The target is bacterial 2-dehydro-3-deoxy-phosphogluconate aldolase.

Target sequence: MNNPFSTFEQTGVIPVIAIDRVEDAIPLADALLEGGLPLAEITFRTAAAAEVIARIRQQRPEILVGAGTLLDAESVAIASQSGAAFGLAPGTDPRVLEAAQQQGMPFAPGIMTPSDLSLTLPFATKVAKFFPAGIIGGPSALQGISAPFSHLGIRFIPTGGIGEQTLADWLRLPMVLAVGGSWIARSEDIRAGNFRQITRNAQAARAIVAQVREASA

Starting minibinder sequence: LSEAEKAQIAIEEKVLKKAQKYYEEMDKAFKSADKNGATPEIKEKIFKALAKGNSYLREYLRRRRERKQ

Structure prediction before any mutation:
């Protein structure tokens, strides 16, 4: 049985997506598939989020779809009931971590500090989002924050303030599992029906992942 | 749905739209930070917008939970 975090590692990037209209769910999923990026984090920032997840799960099960911005236990339950394969949050809340365990949902909390990371340890957390990564000191800060915990094998998803130009720098870090970002599928491109741009962005991101990983082989 | 439930849902949608507005402000500031560097002013905009977005989203979630009770 595959866990979603192995798929994160395989692709190296996770599109972080706010989507307003349920009718855009399938065109979005198809654009990502065509771009070679069969996963999506649908943020619970819009009313459509749960139904978008359910629609993709039903009609495009080849996309690994999960939920982001899960700030309370009810949102975790709704995401699980909608068929989300994973959950993420921008911060560390033990009540949300407990709810994710109760739902059997693979879950990555967000951290900014060693104290945040320490709060995750009772839940046996192995993957954490580092957010807002590009703002709080970049790759050097993640190395510093993670160093006291390196014996635990925790992997990180830097997200926030990262784009195509800086993706490679993060991917070169051995504790980075994958990079999250909104640049791949921007809300304005979805609203405009510019799904071809989303496919191109996904293709470009995957090419960078491949280049970095070939150089490291 | 009752008229009272419709009125509550309308309030919830307005609160959620406020959260969306602040998350969009945060995303614009991320783009500016990528282009211009993460100056103290841009960092402040990001953290304020994130805090406000999260606050309104938590308010939306609280109202929805209470309506379902």
């Amino acid at each position: 049985m595959n866990n979603p975090f192995s798929t994160f590692e395989q692709t190296g990037v996770i599109p972080v997506i706010a989507i307003d209209r349920v009718e855009d769910a399938i065109p979005l999923a198809d654009a990502l598939l065509e771009g070679g990026l069969p996963l999506a984090e649908i943020t619970f920032r819009t009313a459509a989020a749960a139904e978008v997840i359910a629609r993709i799960r039903q009609q495009r099960p080849e996309i690994l779809v999960g939920a982001g911005t899960l700030l309370d236990a009810e949102s975790v339950a709704i995401a699980s009931q909608s068929g989300a394969a994973f959950g993420l949050a921008p911060g560390t809340d033990p009540r949300v971590l407990e709810a994710a365990q109760q739902q059997g949902m693979p879950f990555a909390p967000g951290i900014m500090t060693p104290s945040d990371l320490s709060l995750t340890l009772p839940f046996a957390t192995k993957v954490a989002k580092f957010f807002p990564a590009g703002i709080i000191g970049g790759p050097s800060a993640l190395q510093g924050i993670s160093a006291p915990f390196s014996h635990l094998g925790i992997r990180f998803i830097p997200t926030g303030g990262i784009g195509e130009q800086t993706l490679a720098d993060w991917l070169r870090l051995p504790m980075v599992l994958a990079v999250g970002g909104s640049w791949i599928a921007r809300s304005e491109d979805i609203r405009a029906g510019n799904f071809r741009q989303i496919t191109r962005n996904a293709q470009a991101a995957r090419a960078i992942v491949a280049q970095v990983r070939e150089a490291s082989a | 749905l009752s008229e009272a439930e419709k009125a509550q849902i309308a309030i919830e949608e307005k609160v959620l739209k406020k959260a969306q507005k602040y998350y969009e402000e945060m995303d614009k500031a991320f783009k500016s930070a990528d282009k211009n560097g993460a100056t103290p002013e841009i960092k402040e905009k990001i953290f304020k917008a994130l805090a406000k977005g999260n606050s309104y989203l938590r308010e939306y979630l609280r109202r929805r939970r209470e309506r379902k009770q």

All structures and binding outcomes described here are computer predictions, not measurements.

## Candidate 1: positions 30 and 43

The binder receives two substitutions, phenylalanine 30 to histidine in helix 1 and lysine 43 to isoleucine in helix 2. Phe30 lies against the target's Phe131, Pro132, Ile135, Gly160 and Gly161, and Lys43 also rests on Ile135. Computed binding goes down sharply, so the starting design remains the baseline.

Ile43 keeps its contact, but His30 loses Phe131 and Pro132. Farther away, binder Gln20 and Lys68 lose their target partners. The smaller, more polar ring probably suits this hydrophobic patch poorly, although the two substitutions cannot be judged separately.

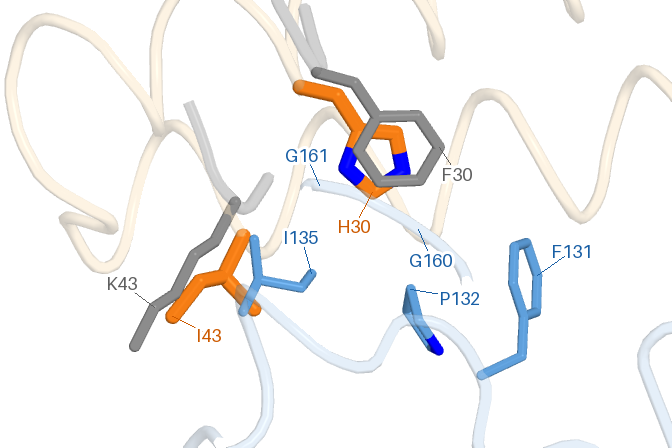
Phenylalanine 30 to histidine and lysine 43 to isoleucine, with old side chains in gray, new ones in orange, and target residues including Phe131, Pro132 and Ile135 in blue. The close-ups each come from a single predicted structure, whose polar contacts are dashed; some don't hold up in repeat predictions, and the text doesn't count them.

## Candidate 2: positions 9 and 58

This candidate changes isoleucine 9 to glutamate and arginine 58 to tyrosine. Ile9, in helix 1, has no stable target contact, while Arg58, in helix 2, grazes target Leu71. Predicted binding is greatly reduced, and neither substitution is kept.

The binder can no longer be placed reliably on the target. The sparse original contacts do not explain so large an effect.

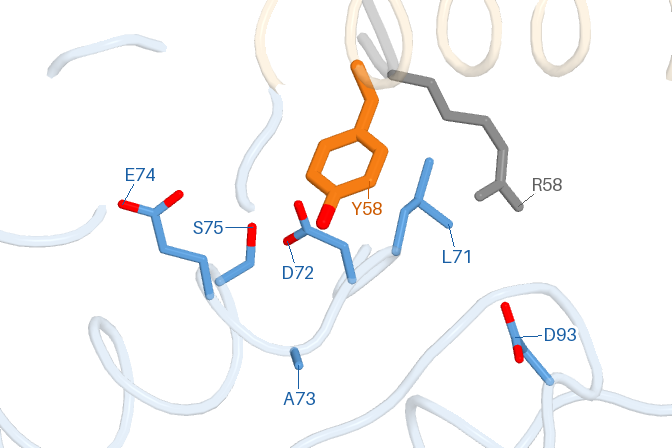
Arginine 58 to tyrosine, overlaid on the baseline pose near target Leu71, Asp72 and Asp93.

## Candidate 3: position 26

The sole substitution is methionine 26 to phenylalanine, at a helix 1 position that touches target Phe131. It is predicted to be severely damaging, and Met26 stays.

No dependable binding geometry emerges. A flexible methionine may fit beside Phe131 where a rigid, wider ring cannot, even though both are hydrophobic.

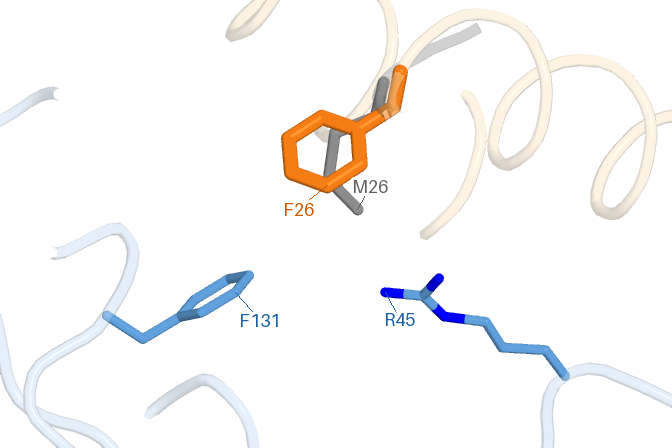
Methionine 26 to phenylalanine, with target Arg45 and Phe131.

## Candidate 4: position 61

Changing leucine 61 to valine shortens a helix 2 side chain that rests against target Asp72. Computed binding goes down, and the baseline stands.

Val61 still reaches Asp72, but the salt bridge from binder Lys68 to target Glu74 disappears. Valine branches close to the backbone and favors helices less than leucine does, so it may unsettle this end of the helix.

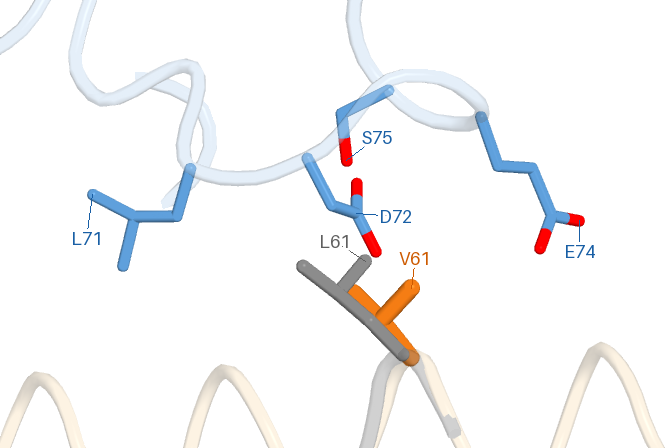
Leucine 61 to valine, with target Leu71, Asp72, Glu74 and Ser75.

## Candidate 5: positions 13 and 34

Two acidic residues in helix 1 are replaced, glutamate 13 to methionine and aspartate 34 to alanine. Neither original residue contacts the target consistently. Predicted binding is improved, and this candidate becomes the baseline.

Met13 brushes target Ala47, and Ala34 lightly touches target Gly161 and Gly163. Less charge at the interface margins, or alanine's greater preference for helices, could account for the gain, which belongs to the pair.

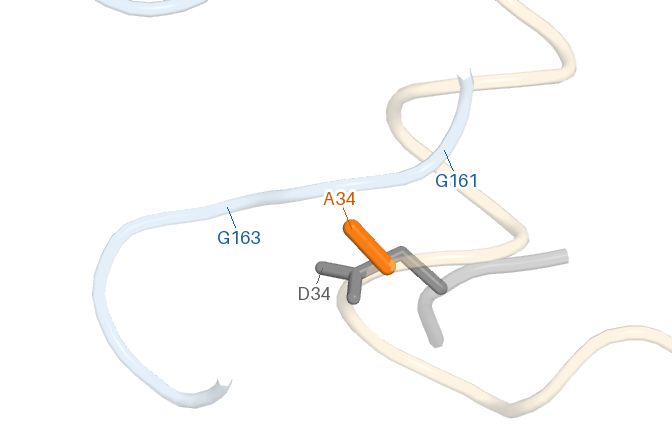
Aspartate 34 to alanine, beside target Gly161 and Gly163.

## Candidate 6: positions 20 and 54

Here the substitutions are glutamine 20 to histidine and asparagine 54 to methionine. Gln20, in helix 1, hydrogen bonds to target Asp20, and Asn54, in helix 2, just reaches target Leu71. Computed binding goes down steeply, and both are discarded.

The complex has no reliable arrangement from which to read new contacts, so either substitution could be responsible.

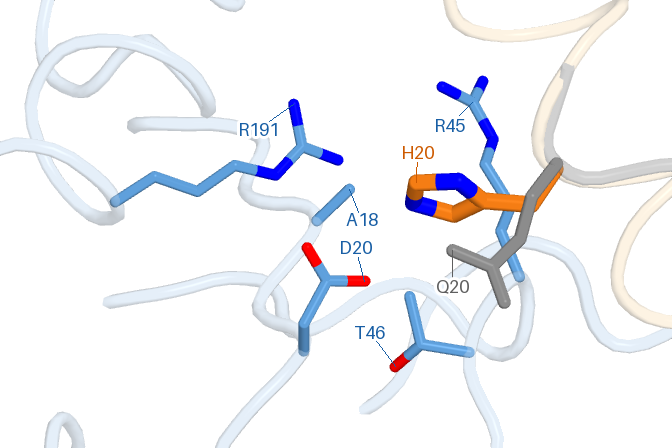
Glutamine 20 to histidine, overlaid on the baseline pose near target Asp20, Arg45 and Thr46.

## Candidate 7: positions 20 and 64

This candidate combines glutamine 20 to tryptophan with arginine 64 to methionine. Gln20 supplies the hydrogen bond to target Asp20, while Arg64, late in helix 2, skims target Glu74 and Ile78. The pair is predicted to be highly damaging and is not retained.

The binder's placement is again uncertain. Tryptophan may be too bulky for the site, and methionine removes a positive charge near an acidic stretch of the target.

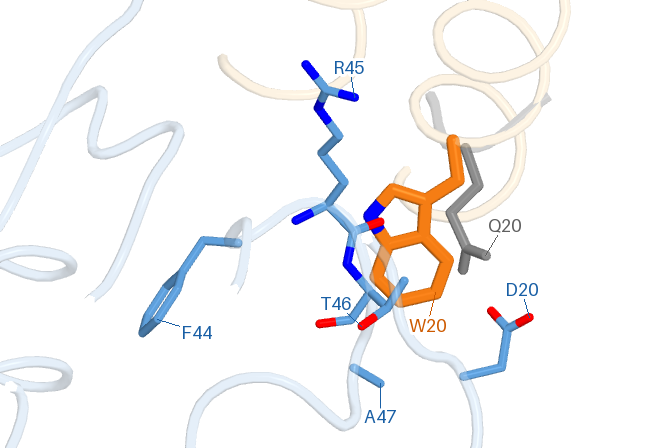
Glutamine 20 to tryptophan, overlaid on the baseline pose near target Asp20, Phe44, Arg45 and Thr46.

## Candidate 8: position 46

The substitution isoleucine 46 to valine trims one carbon from a helix 2 residue lying against target Ile135. Computed binding goes up, and Val46 joins the baseline.

Valine maintains the same contact. It may let the helix settle more comfortably against Ile135, but the contacts alone do not show why it helps.

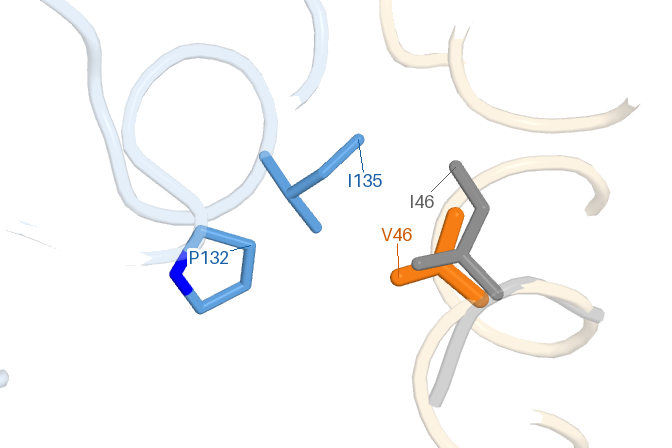
Isoleucine 46 to valine, with target Pro132 and Ile135.

## Candidate 9: position 20

Changing glutamine 20 to alanine removes a side chain that hydrogen bonds to target Asp20 and leans on target Thr46. Predicted binding is essentially unchanged, and the baseline keeps Gln20.

Ala20 only grazes target Arg45, while binder Leu16 gains contact with Thr46 and binder Asn54 with target Leu71. The hydrogen bond thus appears dispensable. The earlier losses with histidine and tryptophan more likely reflect their shape or the accompanying substitutions.

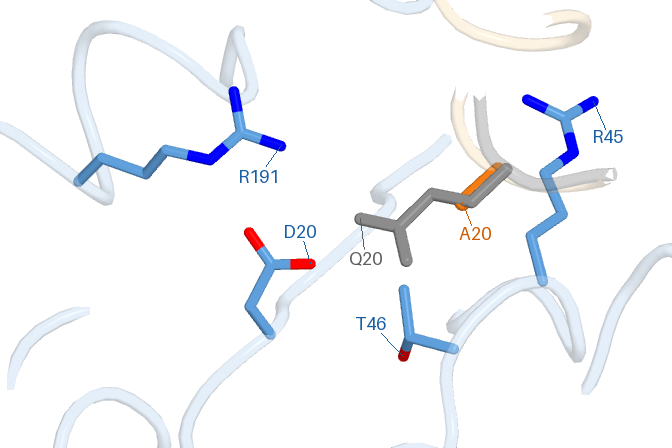
Glutamine 20 to alanine, with target Asp20, Arg45, Thr46 and Arg191.

## Candidate 10: position 68

Near the binder's C terminus, lysine 68 to histidine replaces a residue that forms a salt bridge with target Glu74. The substitution is predicted to be tolerated, with no clear gain, and is not carried forward.

His68 hydrogen bonds to the same glutamate, suggesting that a polar partner suffices at this edge of the interface.

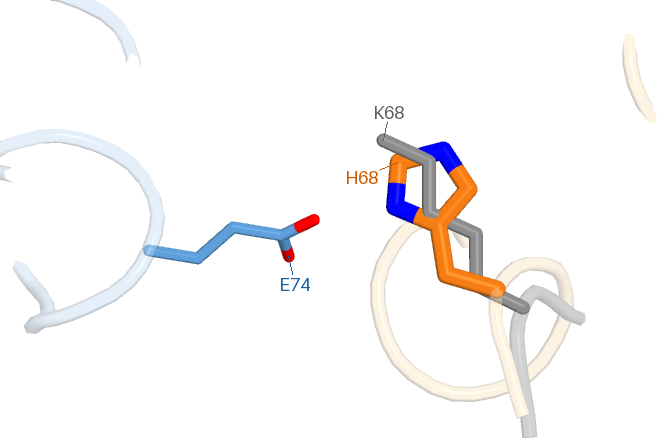
Lysine 68 to histidine, opposite target Glu74.

## Candidate 11: positions 20 and 30

Helix 1 receives glutamine 20 to leucine and phenylalanine 30 to glutamate. Gln20 contacts target Asp20 and Thr46, and Phe30 covers the patch around target Phe131. Predicted binding is strongly reduced, leaving the baseline in place.

Leu20 retains Thr46 without the hydrogen bond. Glu30 still touches target Ile135, Gly160 and Gly161 but, like histidine, loses Phe131 and Pro132. Since alanine is tolerated at position 20, a charge on this nonpolar patch is the likelier cause, though leucine may contribute.

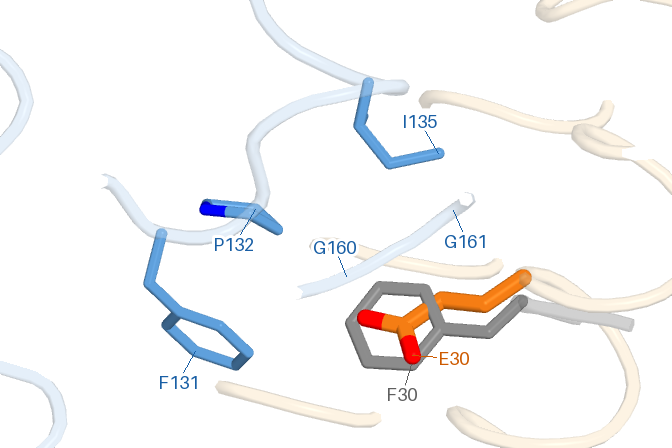
Phenylalanine 30 to glutamate, with target Phe131, Pro132, Ile135, Gly160 and Gly161.

## Candidate 12: positions 31 and 57

The substitutions are lysine 31 to glutamine in helix 1 and leucine 57 to tryptophan in helix 2. Lys31 lies against the similarly charged target Arg186, and Leu57 against target Leu71. Computed binding goes down by a wide margin, and neither is adopted.

Gln31 stays against Arg186. Trp57 leaves Leu71 for target Phe44, Arg45 and Thr46, hydrogen bonding to the Phe44 backbone. Binder Gln20 loses Thr46, and binder Lys68 loses its salt bridge. Because glutamine should ease charge repulsion, the large indole is the more plausible source of disruption, despite its added contacts.

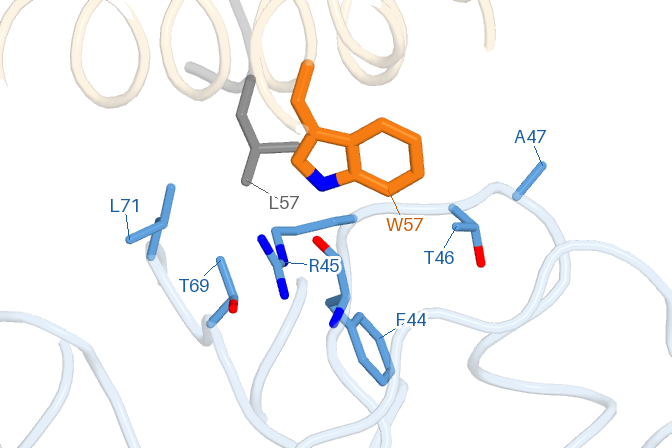
Leucine 57 to tryptophan, with target Phe44, Arg45, Thr46 and Leu71.

## Candidate 13: positions 20 and 58

Glutamine 20 to histidine is now paired with arginine 58 to asparagine. In the baseline, Gln20 meets target Asp20 and Thr46, and Arg58 rests on target Leu71. The combination is predicted to be very damaging and is set aside.

No trustworthy bound structure results. Both candidates containing His20 behave this way, but so do both lacking Arg58, so the cause remains unresolved.

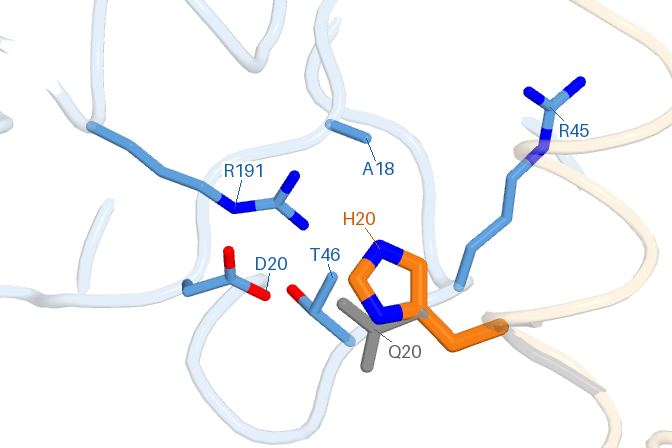
Glutamine 20 to histidine, superimposed on the baseline pose beside target Asp20, Thr46 and Arg191.

## Candidate 14: positions 30 and 47

This candidate changes phenylalanine 30 to methionine and phenylalanine 47 to arginine. Phe30 occupies the target's Phe131 patch, while Phe47, in helix 2, touches target Met112, Pro132, Ile135 and Ile136. Predicted binding is reduced, and both phenylalanines stay.

Met30 keeps target Ile135, Gly160 and Gly161 but misses Phe131 and Pro132, and Arg47 makes no lasting contact. Binder Gln20 also shifts its hydrogen bond to the backbone of target Arg45. Thinner hydrophobic coverage around Pro132 probably explains the decline.

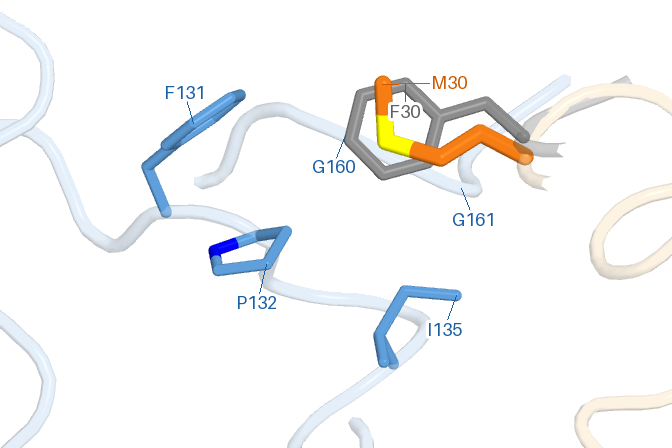
Phenylalanine 30 to methionine, with target Phe131, Pro132 and Ile135.

## Candidate 15: positions 31 and 54

The substitutions are lysine 31 to aspartate and asparagine 54 to glutamate. Lys31 sits against target Arg186, and Asn54 lightly contacts target Leu71 and Pro90. The pair is predicted to be advantageous, and both enter the baseline.

Asp31 forms a salt bridge with Arg186, and Glu54 settles onto Leu71. Binder Asp27 gains a hydrogen bond to target Ser182 and binder Arg64 a salt bridge to target Asp72, while binder Phe47 loses target Met112. Turning repulsion into attraction is a likely reason for the gain, although Glu54 may share the credit.

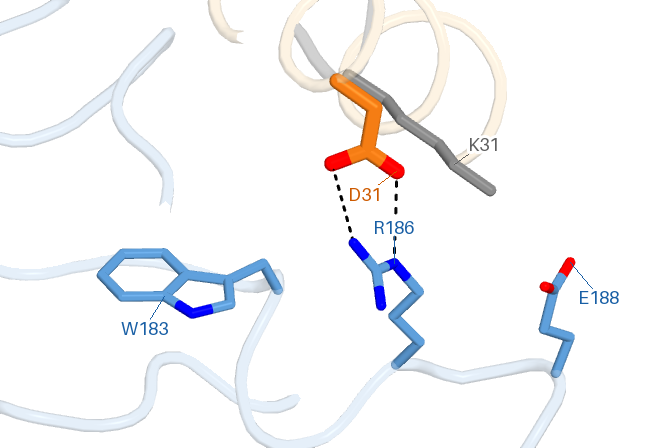
Lysine 31 to aspartate, with target Trp183, Arg186 and Glu188.

## Candidate 16: positions 16 and 30

Helix 1 receives leucine 16 to phenylalanine and phenylalanine 30 to isoleucine. Leu16 touches target Thr46 and Ala47, and Phe30 spans the target's Phe131 patch. Computed binding goes down sharply, and the baseline holds.

Phe16 adds contact with target Arg45, but Ile30 retains only target Gly160. Binder Asp27 loses target Ser182, and binder Ala34 loses a contact with target Ile162. Hydrophobicity alone seems unable to replace the aromatic ring's reach, though an effect of Phe16 cannot be excluded.

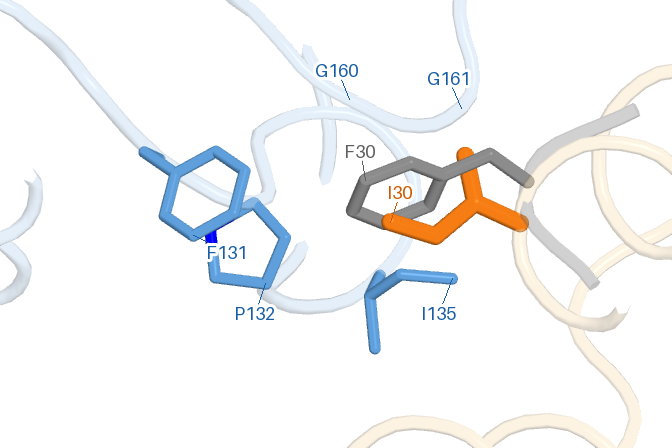
Phenylalanine 30 to isoleucine, with target Phe131, Ile135, Gly160 and Gly161.

## Candidate 17: positions 23 and 31

This candidate changes tyrosine 23 to aspartate and aspartate 31 to tyrosine, both in helix 1. Tyr23 lies along target Arg45, and Asp31 pairs with target Arg186. Predicted binding is reduced, and neither substitution is kept.

Asp23 forms a salt bridge with Arg45, but binder Asp27 loses its own, and binder Met26 loses target Phe131. Tyr31 hydrogen bonds to target Ser182 and lies against Trp183 and Arg186. These new contacts apparently do not repay the loss of the established salt bridges and packing.

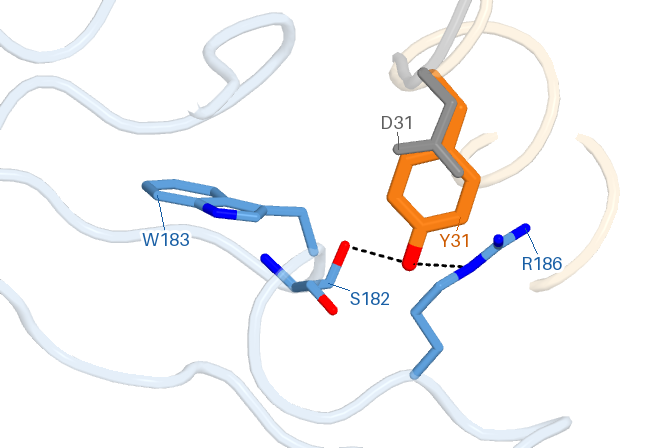
Aspartate 31 to tyrosine, with target Ser182, Trp183 and Arg186.

## Best design

Candidate 15 ranks highest, with predicted binding greatly improved over the start. It carries glutamate 13 to methionine, lysine 31 to aspartate, aspartate 34 to alanine, isoleucine 46 to valine and asparagine 54 to glutamate.

Final sequence: LSEAEKAQIAIEMKVLKKAQKYYEEMDKAFDSAAKNGATPEIKEKVFKALAKGESYLREYLRRRRERKQ

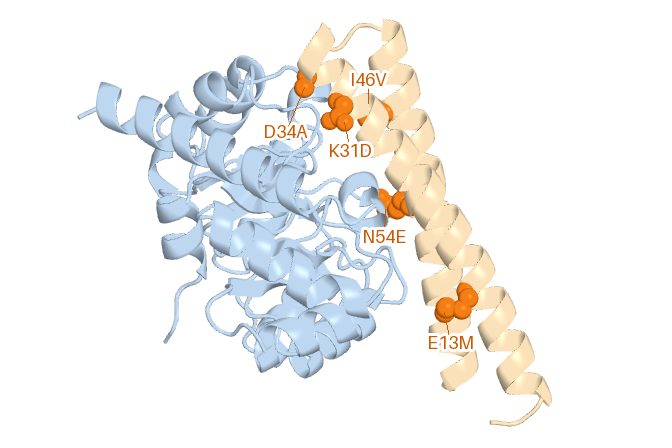
The final complex, with the target in pale blue, the binder in pale orange, and side chains that differ from the start as orange spheres.

## What the predictions favor

The predictions favor closely fitted hydrophobic residues around target Phe131, Pro132 and Ile135, supplied by binder Met26, Phe30, Val46, Phe47 and Leu50. Single substitutions support methionine over phenylalanine at 26 and valine over isoleucine at 46. Every candidate lacking Phe30 ranks lower, although each carries a second substitution. Nearby, the small Ala34 fits against target Ile162.

Around this core, complementary charges are preferred. Binder Glu24, Asp27 and Asp31 pair with target Arg191, Arg45 and Arg186, respectively, while binder Arg64, Arg65 and Lys68 face target Asp72 and Glu74. Binder Glu54, Leu57, Arg58 and Leu61 surround target Leu71, with leucine favored over valine at 61. Binder Leu16 and Tyr23 cover the target loop from Arg45 to Ala47.

Position 20 tolerates alanine, and position 68 tolerates histidine. On the less certain evidence of paired substitutions, the predictions disfavor large rings at 20 or 57, charge at 30 or 47, and removal of Arg58.